Mutating a minibinder against a Bacillus cytosolic protein

The target is a cytosolic protein from Bacillus, possibly a single domain of it: MSVLQKIQGFFSTHAETSDRHPVDELKSRYYKATAKQALEAVLDTLEGLDGCTVISVSEERGEVNAEAKKPRKSFVVATVVSVRPFETAVDFNVSTETFLPTDFGSSRGMVSTFYKELDRKLTKAKPNN

The starting minibinder is: SEEEINDEFSRLFDEIDDAAKRLDKSSPDYEKQKADFLAAGSKFAAFLYKNYGEHYFFEDFLN

Modelled complex:
Amino acid sequence: MSVLQKIQGFFSTHAETSDRHPVDELKSRYYKATAKQALEAVLDTLEGLDGCTVISVSEERGEVNAEAKKPRKSFVVATVVSVRPFETAVDFNVSTETFLPTDFGSSRGMVSTFYKELDRKLTKAKPNN
Amino acid sequence: SEEEINDEFSRLFDEIDDAAKRLDKSSPDYEKQKADFLAAGSKFAAFLYKNYGEHYFFEDFLN
């Protein structure tokens, strides 16, 4: 990861996961589950968090939109995509509402929390690198 | 407790975010606005260092 990429990540108000994310905790996670099972686990995770409200769900797109009030007002999008019959990727995009150029790691911490809870509900398909 | 730490994080973040929103270099009150921002920033910086080991210099946000 270049110095510029690290600086841009440090001064950010959002966190987005992806397969090739340079930060390990923001790499997409894969679970031994159908897309429907993963989506249900995501809903259970988001609805179970204090201050988190699910706004919309699209089973067709495998997408959940939620608003979190803690630690700071944030917009959450979770996406599930089946890559094999019993292997589904789950991704998160979290954006913090602030007048500052950083959220002090809040959005990244929320992703970590979501994955920690999801790991308790589902079996990971691949170990973390 | 982790819940208490998260609540304090949220409260301190709200304080400095509100202070940042009020900054206006063209205001006759700018020096007070700046002092209020740096005071809120000092409290938040101490909290972030104590709980997460992070170092922030809120003067850097004034330019």
């Amino acid at each position: 990861m270049s110095v510029l990429q690290k600086i841009q990540g440090f001064f950010s108000t959002h966190a987005e996961t992806s397969d090739r994310h340079p930060v390990d905790e923001l790499k997409s996670r894969y679970y031994k589950a159908t897309a429907k099972q993963a989506l249900e686990a995501v809903l259970d995770t988001l609805e179970g968090l204090d201050g988190c409200t699910v706004i919309s769900v699209s089973e067709e797109r495998g997408e959940v939109n939620a608003e979190a009030k803690k630690p700071r007002k944030s917009f959450v999008v979770a996406t599930v995509v089946s890559v094999r019959p019993f292997e589904t990727a789950v991704d998160f995009n979290v954006s913090t509402e602030t007048f500052l150029p950083t959220d002090f790691g809040s959005s990244r911490g929320m992703v970590s929390t979501f994955y920690k809870e999801l790991d308790r509900k589902l079996t990971k398909a691949k170990p973390n690198n | 407790s982790e819940e208490e730490i998260n609540d304090e994080f949220s409260r301190l973040f709200d304080e400095i975010d509100d202070a940042a929103k009020r900054l206006d270099k063209s205001s006759p009150d700018y020096e007070k606005q700046k002092a209020d921002f740096l005071a809120a920033g000092s409290k938040f910086a101490a909290f972030l260092y104590k709980n997460y080991g992070e170092h922030y210099f809120f003067e850097d946000f004034l330019n």

All structures and binding effects described here are computer predictions, not measurements.

Round 1. In this binder, asparagine in place of Asp14 with aspartate in place of Tyr56 is predicted to reduce binding sharply. Asp14 forms a salt bridge with target Arg72, and Tyr56 rests against target Phe10 and Phe104. The variant has no reliable pose, but losing a charge pair and putting a charge beside aromatic rings could both be costly. The starting design remains the template, the best design so far.

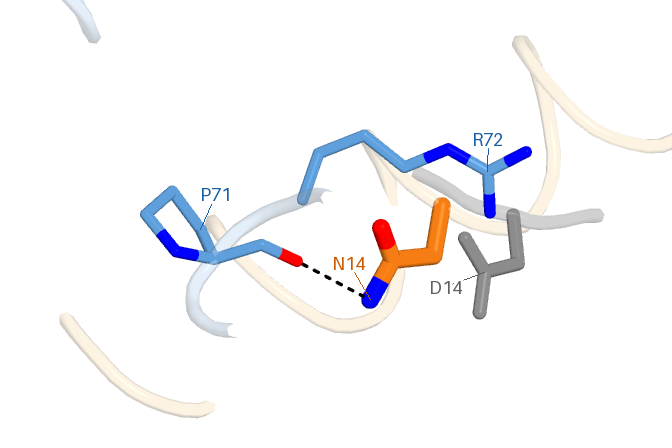
Asparagine in place of Asp14 near target Pro71 and Arg72, with the old side chain gray, the new one orange and target residues blue. Here and below, any dashes link polar atoms that lie close in one sampled model; the description keeps to bonds found in a majority of the models.

Round 2. Under glutamate in place of Asp17 and serine in place of Phe58, predicted binding is worse. On helix 1, Asp17 pairs with target Arg72 and hydrogen-bonds to target Thr98 and the Phe99 backbone. Glutamate keeps the charge but may overreach, while serine cannot cover target Phe104 as Phe58 does. The new contacts are uncertain, and neither mutation is kept.

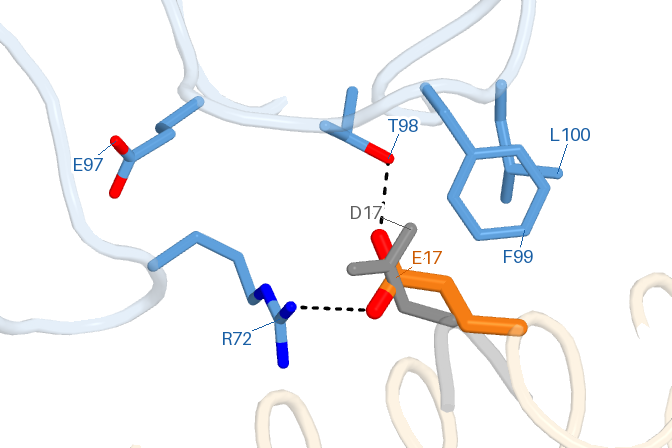
Glutamate in place of Asp17, with target Arg72, Thr98 and Phe99.

Round 3. Modelling tyrosine in place of Phe9 with asparagine in place of Ser10 suggests poorer binding. Both original residues touch target Pro71, with Ser10 hydrogen-bonding to its backbone and Phe9 also reaching target Phe104. No dependable pose emerges, though larger, more polar side chains may fit this spot badly.

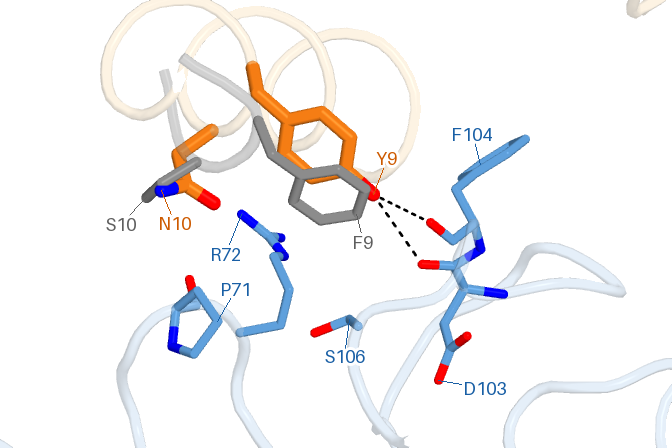
Tyrosine in place of Phe9 and asparagine in place of Ser10, with target Pro71 and Phe104.

Round 4. Isoleucine in place of Lys21 with tryptophan in place of Tyr56 is predicted to weaken binding. Lys21 lies against target Phe99, and Tyr56 reaches from a loop to target Phe10 and Phe104. The variant's placement is unresolved, but greasier side chains evidently guarantee no gain: isoleucine may lack lysine's reach, or tryptophan may be too bulky.

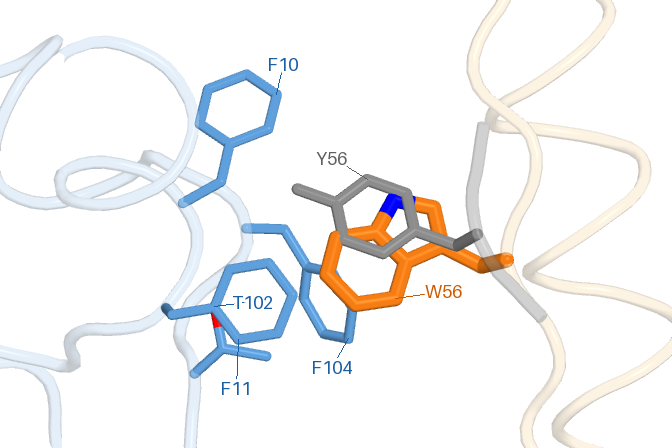
Tryptophan in place of Tyr56, with target Phe10 and Phe104.

Round 5. With valine in place of Phe9 and leucine in place of Ile16, modelled binding is much worse. Phe9 spans target Pro71 and Phe104, whereas Ile16 only grazes target Leu100. Valine is probably too short to bridge that gap, although the paired mutation and an uncertain pose leave the cause open.

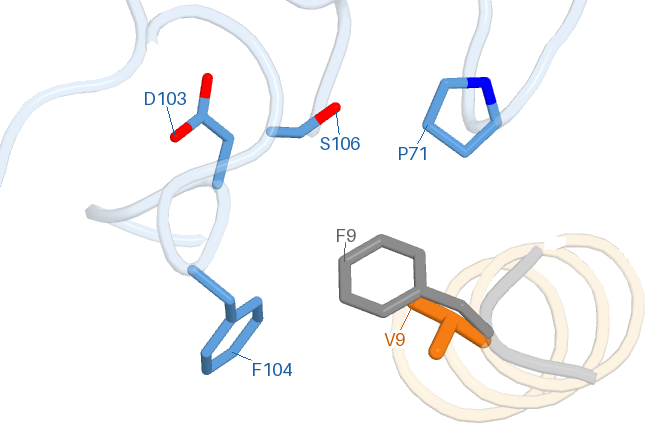
Valine in place of Phe9, overlaid on the template's pose, with target Pro71 and Phe104.

Round 6. Evaluating valine in place of Ser10 with glycine in place of Phe61 predicts far poorer binding. Valine lacks a hydroxyl to bond with the backbone of target Pro71. Glycine removes the ring that meets target Pro101 and Thr102, and may loosen helix 3. Either could explain why the variant finds no convincing position.

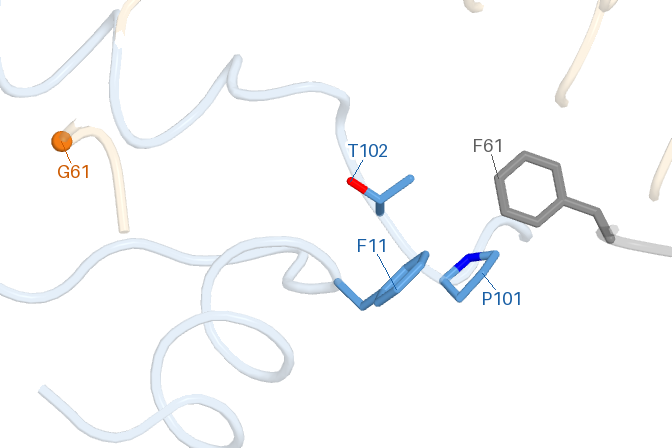
Glycine in place of Phe61, overlaid on the template's pose, with target Pro101 and Thr102.

Round 7. In this binder, glutamate in place of Ala45 with glutamine in place of Asn63 lowers predicted binding. Neither original residue, on helix 2 and at the chain's end respectively, touches the target consistently, and the variant's pose is unreliable. Contacts do not explain this result.

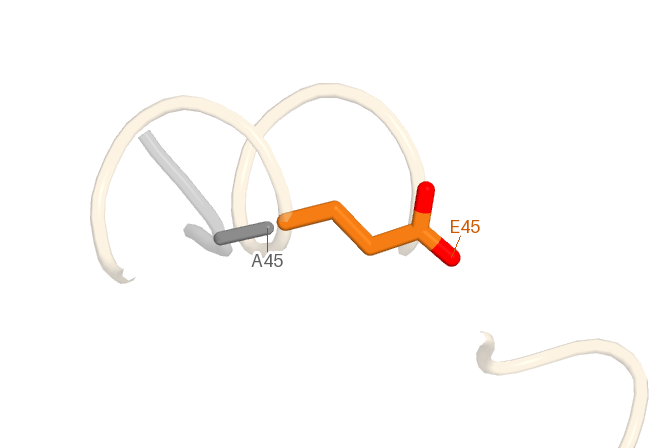
Glutamate in place of Ala45, with no target residue close enough to show.

Round 8. Under tyrosine in place of Phe9 and leucine in place of Phe37, binding is expected to be far worse. Tyrosine brings a hydroxyl to the nonpolar contact with target Pro71 and Phe104, while leucine shrinks the helix 2 side chain that meets target Leu100. Both could loosen the fit, but no trustworthy pose shows how.

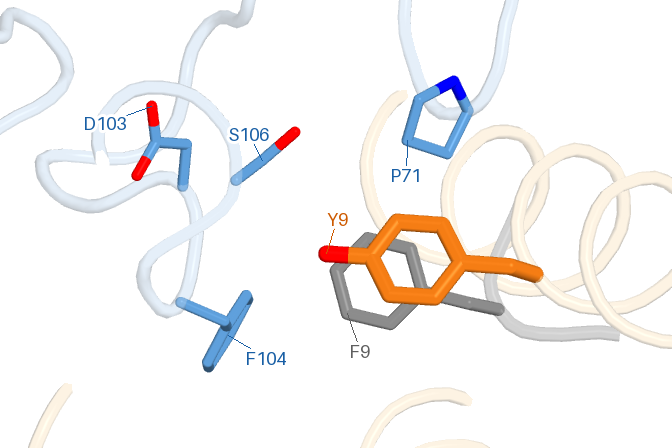
Tyrosine in place of Phe9, with target Pro71 and Phe104.

Round 9. Modelling methionine in place of Phe9 with tyrosine in place of Phe61 suggests much poorer binding. Methionine is hydrophobic but offers target Pro71 and Phe104 no flat ring, and tyrosine adds a polar tip near target Pro101 and Thr102. The pose is again uncertain, so a mismatch in shape is only an inference.

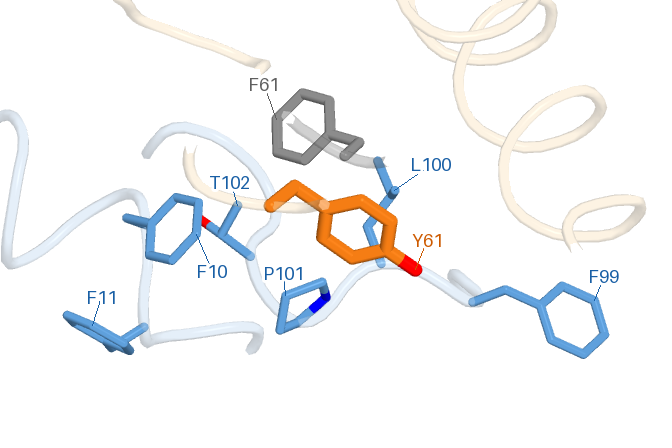
Tyrosine in place of Phe61, with target Pro101 and Thr102.

Round 10. Valine in place of Asn6 with tyrosine in place of Phe9 is predicted to reduce binding. Asn6 only brushes target Pro71, so it has little contact to lose, and the variant cannot be placed with confidence. Tyr9 now recurs in losing designs with different partners, which casts suspicion on it without isolating it.

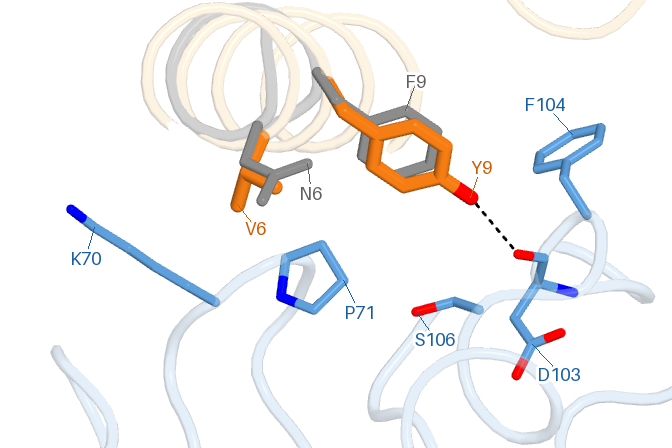
Valine in place of Asn6 and tyrosine in place of Phe9, with target Lys70, Pro71 and Phe104.

Round 11. With isoleucine in place of both Phe9 and Leu48, predicted binding is much worse. The original side chains converge on target Phe104 from helices 1 and 2. Isoleucine branches close to the backbone and may enclose that ring less well, though no firm pose confirms this. The template is still the starting design.

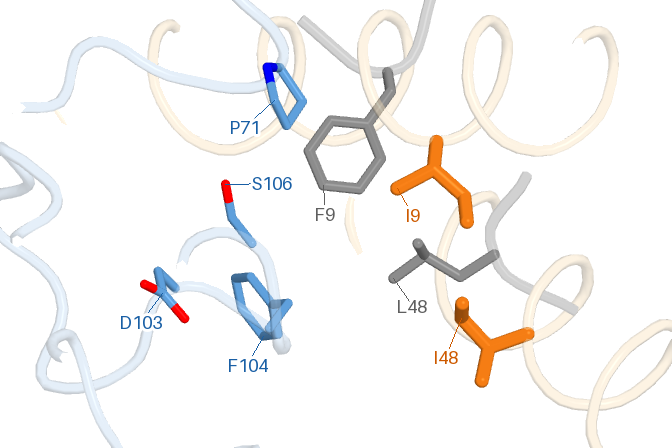
Isoleucine in place of Phe9 and Leu48, with target Pro71 and Phe104.

Round 12. Evaluating tyrosine in place of Ala20 with glycine in place of Ala45 points to better predicted binding. Ala20 touches only target Leu100, while Tyr20 also reaches target Phe99, plausibly burying more of this hydrophobic loop. Position 45 makes no lasting target contact before or after, but an indirect contribution is possible. Both mutations enter the template.

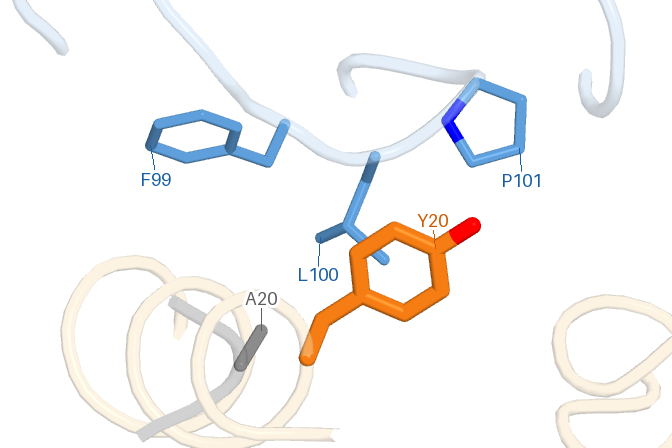
Tyrosine in place of Ala20, with target Phe99, Leu100 and Pro101.

Round 13. In this binder, proline in place of Asp17 with leucine in place of Tyr56 is predicted to cut binding severely. Proline cannot supply Asp17's salt bridge to target Arg72 or its hydrogen bonds, and it tends to kink helices. Leucine also takes an aromatic partner away from target Phe104. The variant has no clear pose and is dropped.

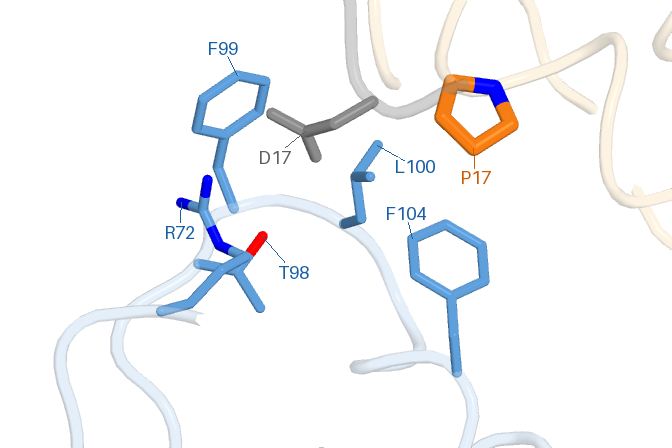
Proline in place of Asp17, with target Arg72, Thr98 and Phe99.

Round 14. Under phenylalanine in place of Asp17 and arginine in place of Phe44, modelled binding is far worse. A nonpolar ring replaces the charged partner of target Arg72, and a charge replaces a ring beside target Phe104. Both appear chemically mismatched, though the resulting contacts cannot be determined.

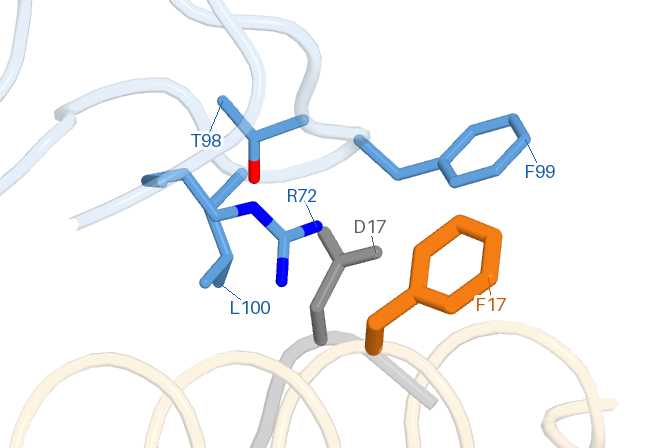
Phenylalanine in place of Asp17, overlaid on the template's pose, with target Arg72, Thr98 and Phe99.

Round 15. Modelling leucine in place of Asn6 with methionine in place of Tyr20 suggests better binding. Met20 keeps tyrosine's contacts with target Phe99 and Leu100, so a ring seems optional there. Leu6 makes no consistent target contact, where Asn6 grazed target Pro71. The contacts do not account for the gain, although leucine generally favors helices more than asparagine does. Both mutations are carried forward.

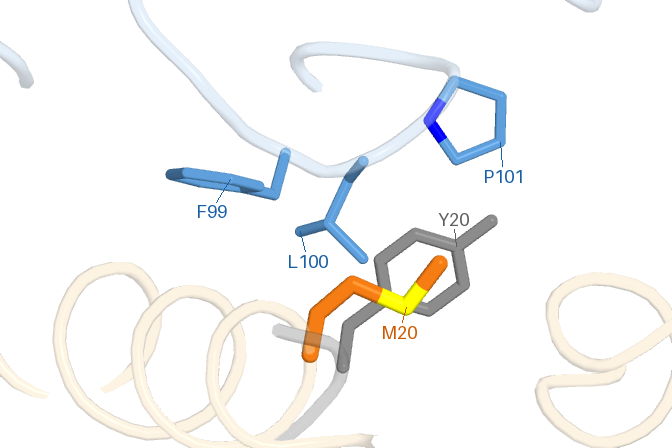
Methionine in place of Tyr20, with target Phe99, Leu100 and Pro101.

Round 16. Tyrosine in place of Phe9 with methionine in place of Phe58 greatly reduces predicted binding. Phe9 touches target Pro71, Phe104 and Ser106 in this template. Tyr9 keeps Pro71 and hydrogen-bonds to the backbone of target Asp103, but loses the other contacts, while Met58 still meets target Phe104. The new bond may be poor compensation for lost hydrophobic packing, and the template stands.

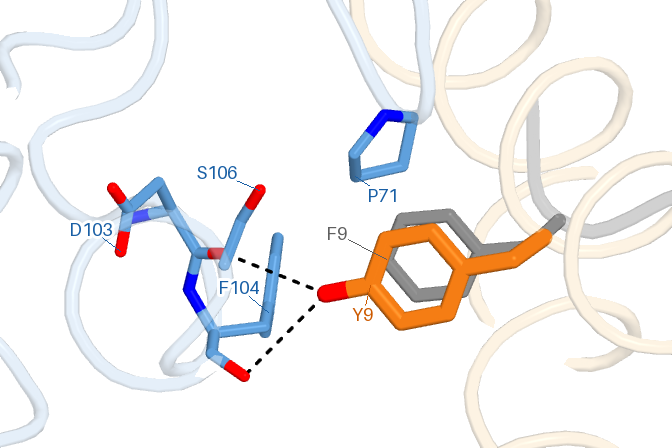
Tyrosine in place of Phe9, with target Pro71, Asp103, Phe104 and Ser106.

Round 17. With leucine in place of Phe13 and tryptophan in place of Lys21, binding is expected to be much worse. Phe13 sits centrally, among target Arg72, Thr96, Thr98, Leu100, Asp103 and Phe104. Leucine may underfill that space, or tryptophan may crowd target Phe99; the pose is too uncertain to tell. Neither is kept.

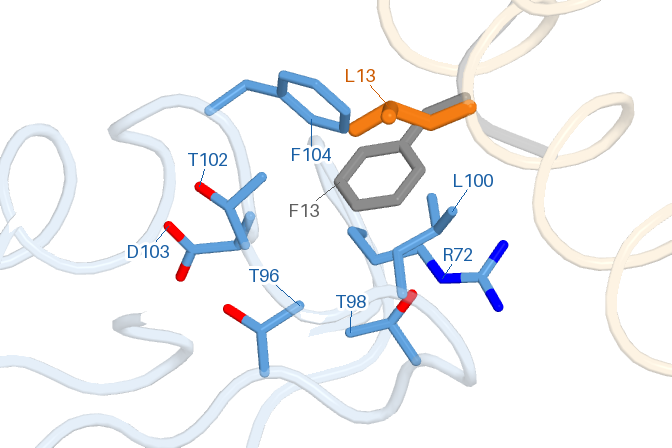
Leucine in place of Phe13, overlaid on the template's pose, with target Arg72, Thr98, Leu100 and Phe104.

Round 18. Evaluating tyrosine in place of Met20 with valine in place of Phe44 predicts far better binding. Tyr20 adds target Pro101 to the contacts with Phe99 and Leu100. Val44 only skims target Phe104, but binder Ile16 now meets that ring. Binder Phe9, Asp17 and Phe37 lose packing against target Ser106, Thr98 and Leu100 respectively, and binder Glu3 nears the like-charged target Asp50. Since tyrosine gave way to methionine in an earlier gain, it cannot simply take the credit; the smaller Val44 may let the interface settle differently. Both mutations are kept.

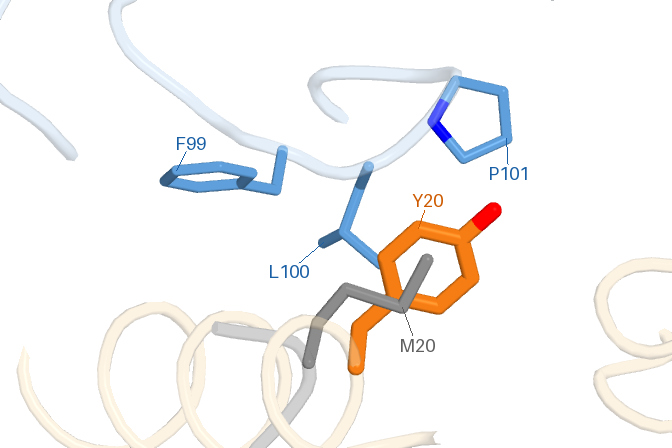
Tyrosine in place of Met20, with target Phe99, Leu100 and Pro101.

This last variant is the best overall. It differs from the start by Leu6, Tyr20, Val44 and Gly45, and has a confidently modelled interface and far better predicted binding.

Its sequence is: SEEEILDEFSRLFDEIDDAYKRLDKSSPDYEKQKADFLAAGSKVGAFLYKNYGEHYFFEDFLN

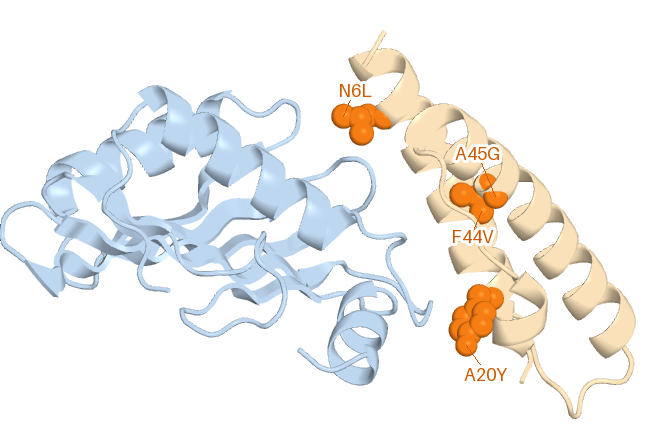
The final complex, with the target pale blue, the binder pale orange and side chains that differ from the start as orange spheres.

The predictions favor a binder that covers the target's loop from Phe99 to Phe104 with hydrophobic side chains. Binder Phe9, Phe13, Ile16, Leu48, Tyr56 and Phe58 gather around target Phe104, while Tyr20, Lys21 and Phe61 cover the Phe99 to Thr102 stretch. Position 20 appears to suit a large, mostly nonpolar residue, either tyrosine or methionine, and position 44 can be as small as valine.

Beside this patch, the models favor precise polar partners: binder Asp14 and Asp17 for target Arg72, with Asp17 also bonding to target Thr98 and the Phe99 backbone, and binder Ser10 for the backbone of target Pro71. In the final design, binder Leu6 also rests on that proline and binder Asp7 pairs with target Lys70.

The predictions argue against replacing binder Phe9 or Asp17, shrinking the rings at binder positions 13, 58 and 61, or placing charges beside target Phe104. Because mutations always came in pairs, each of these preferences remains an inference.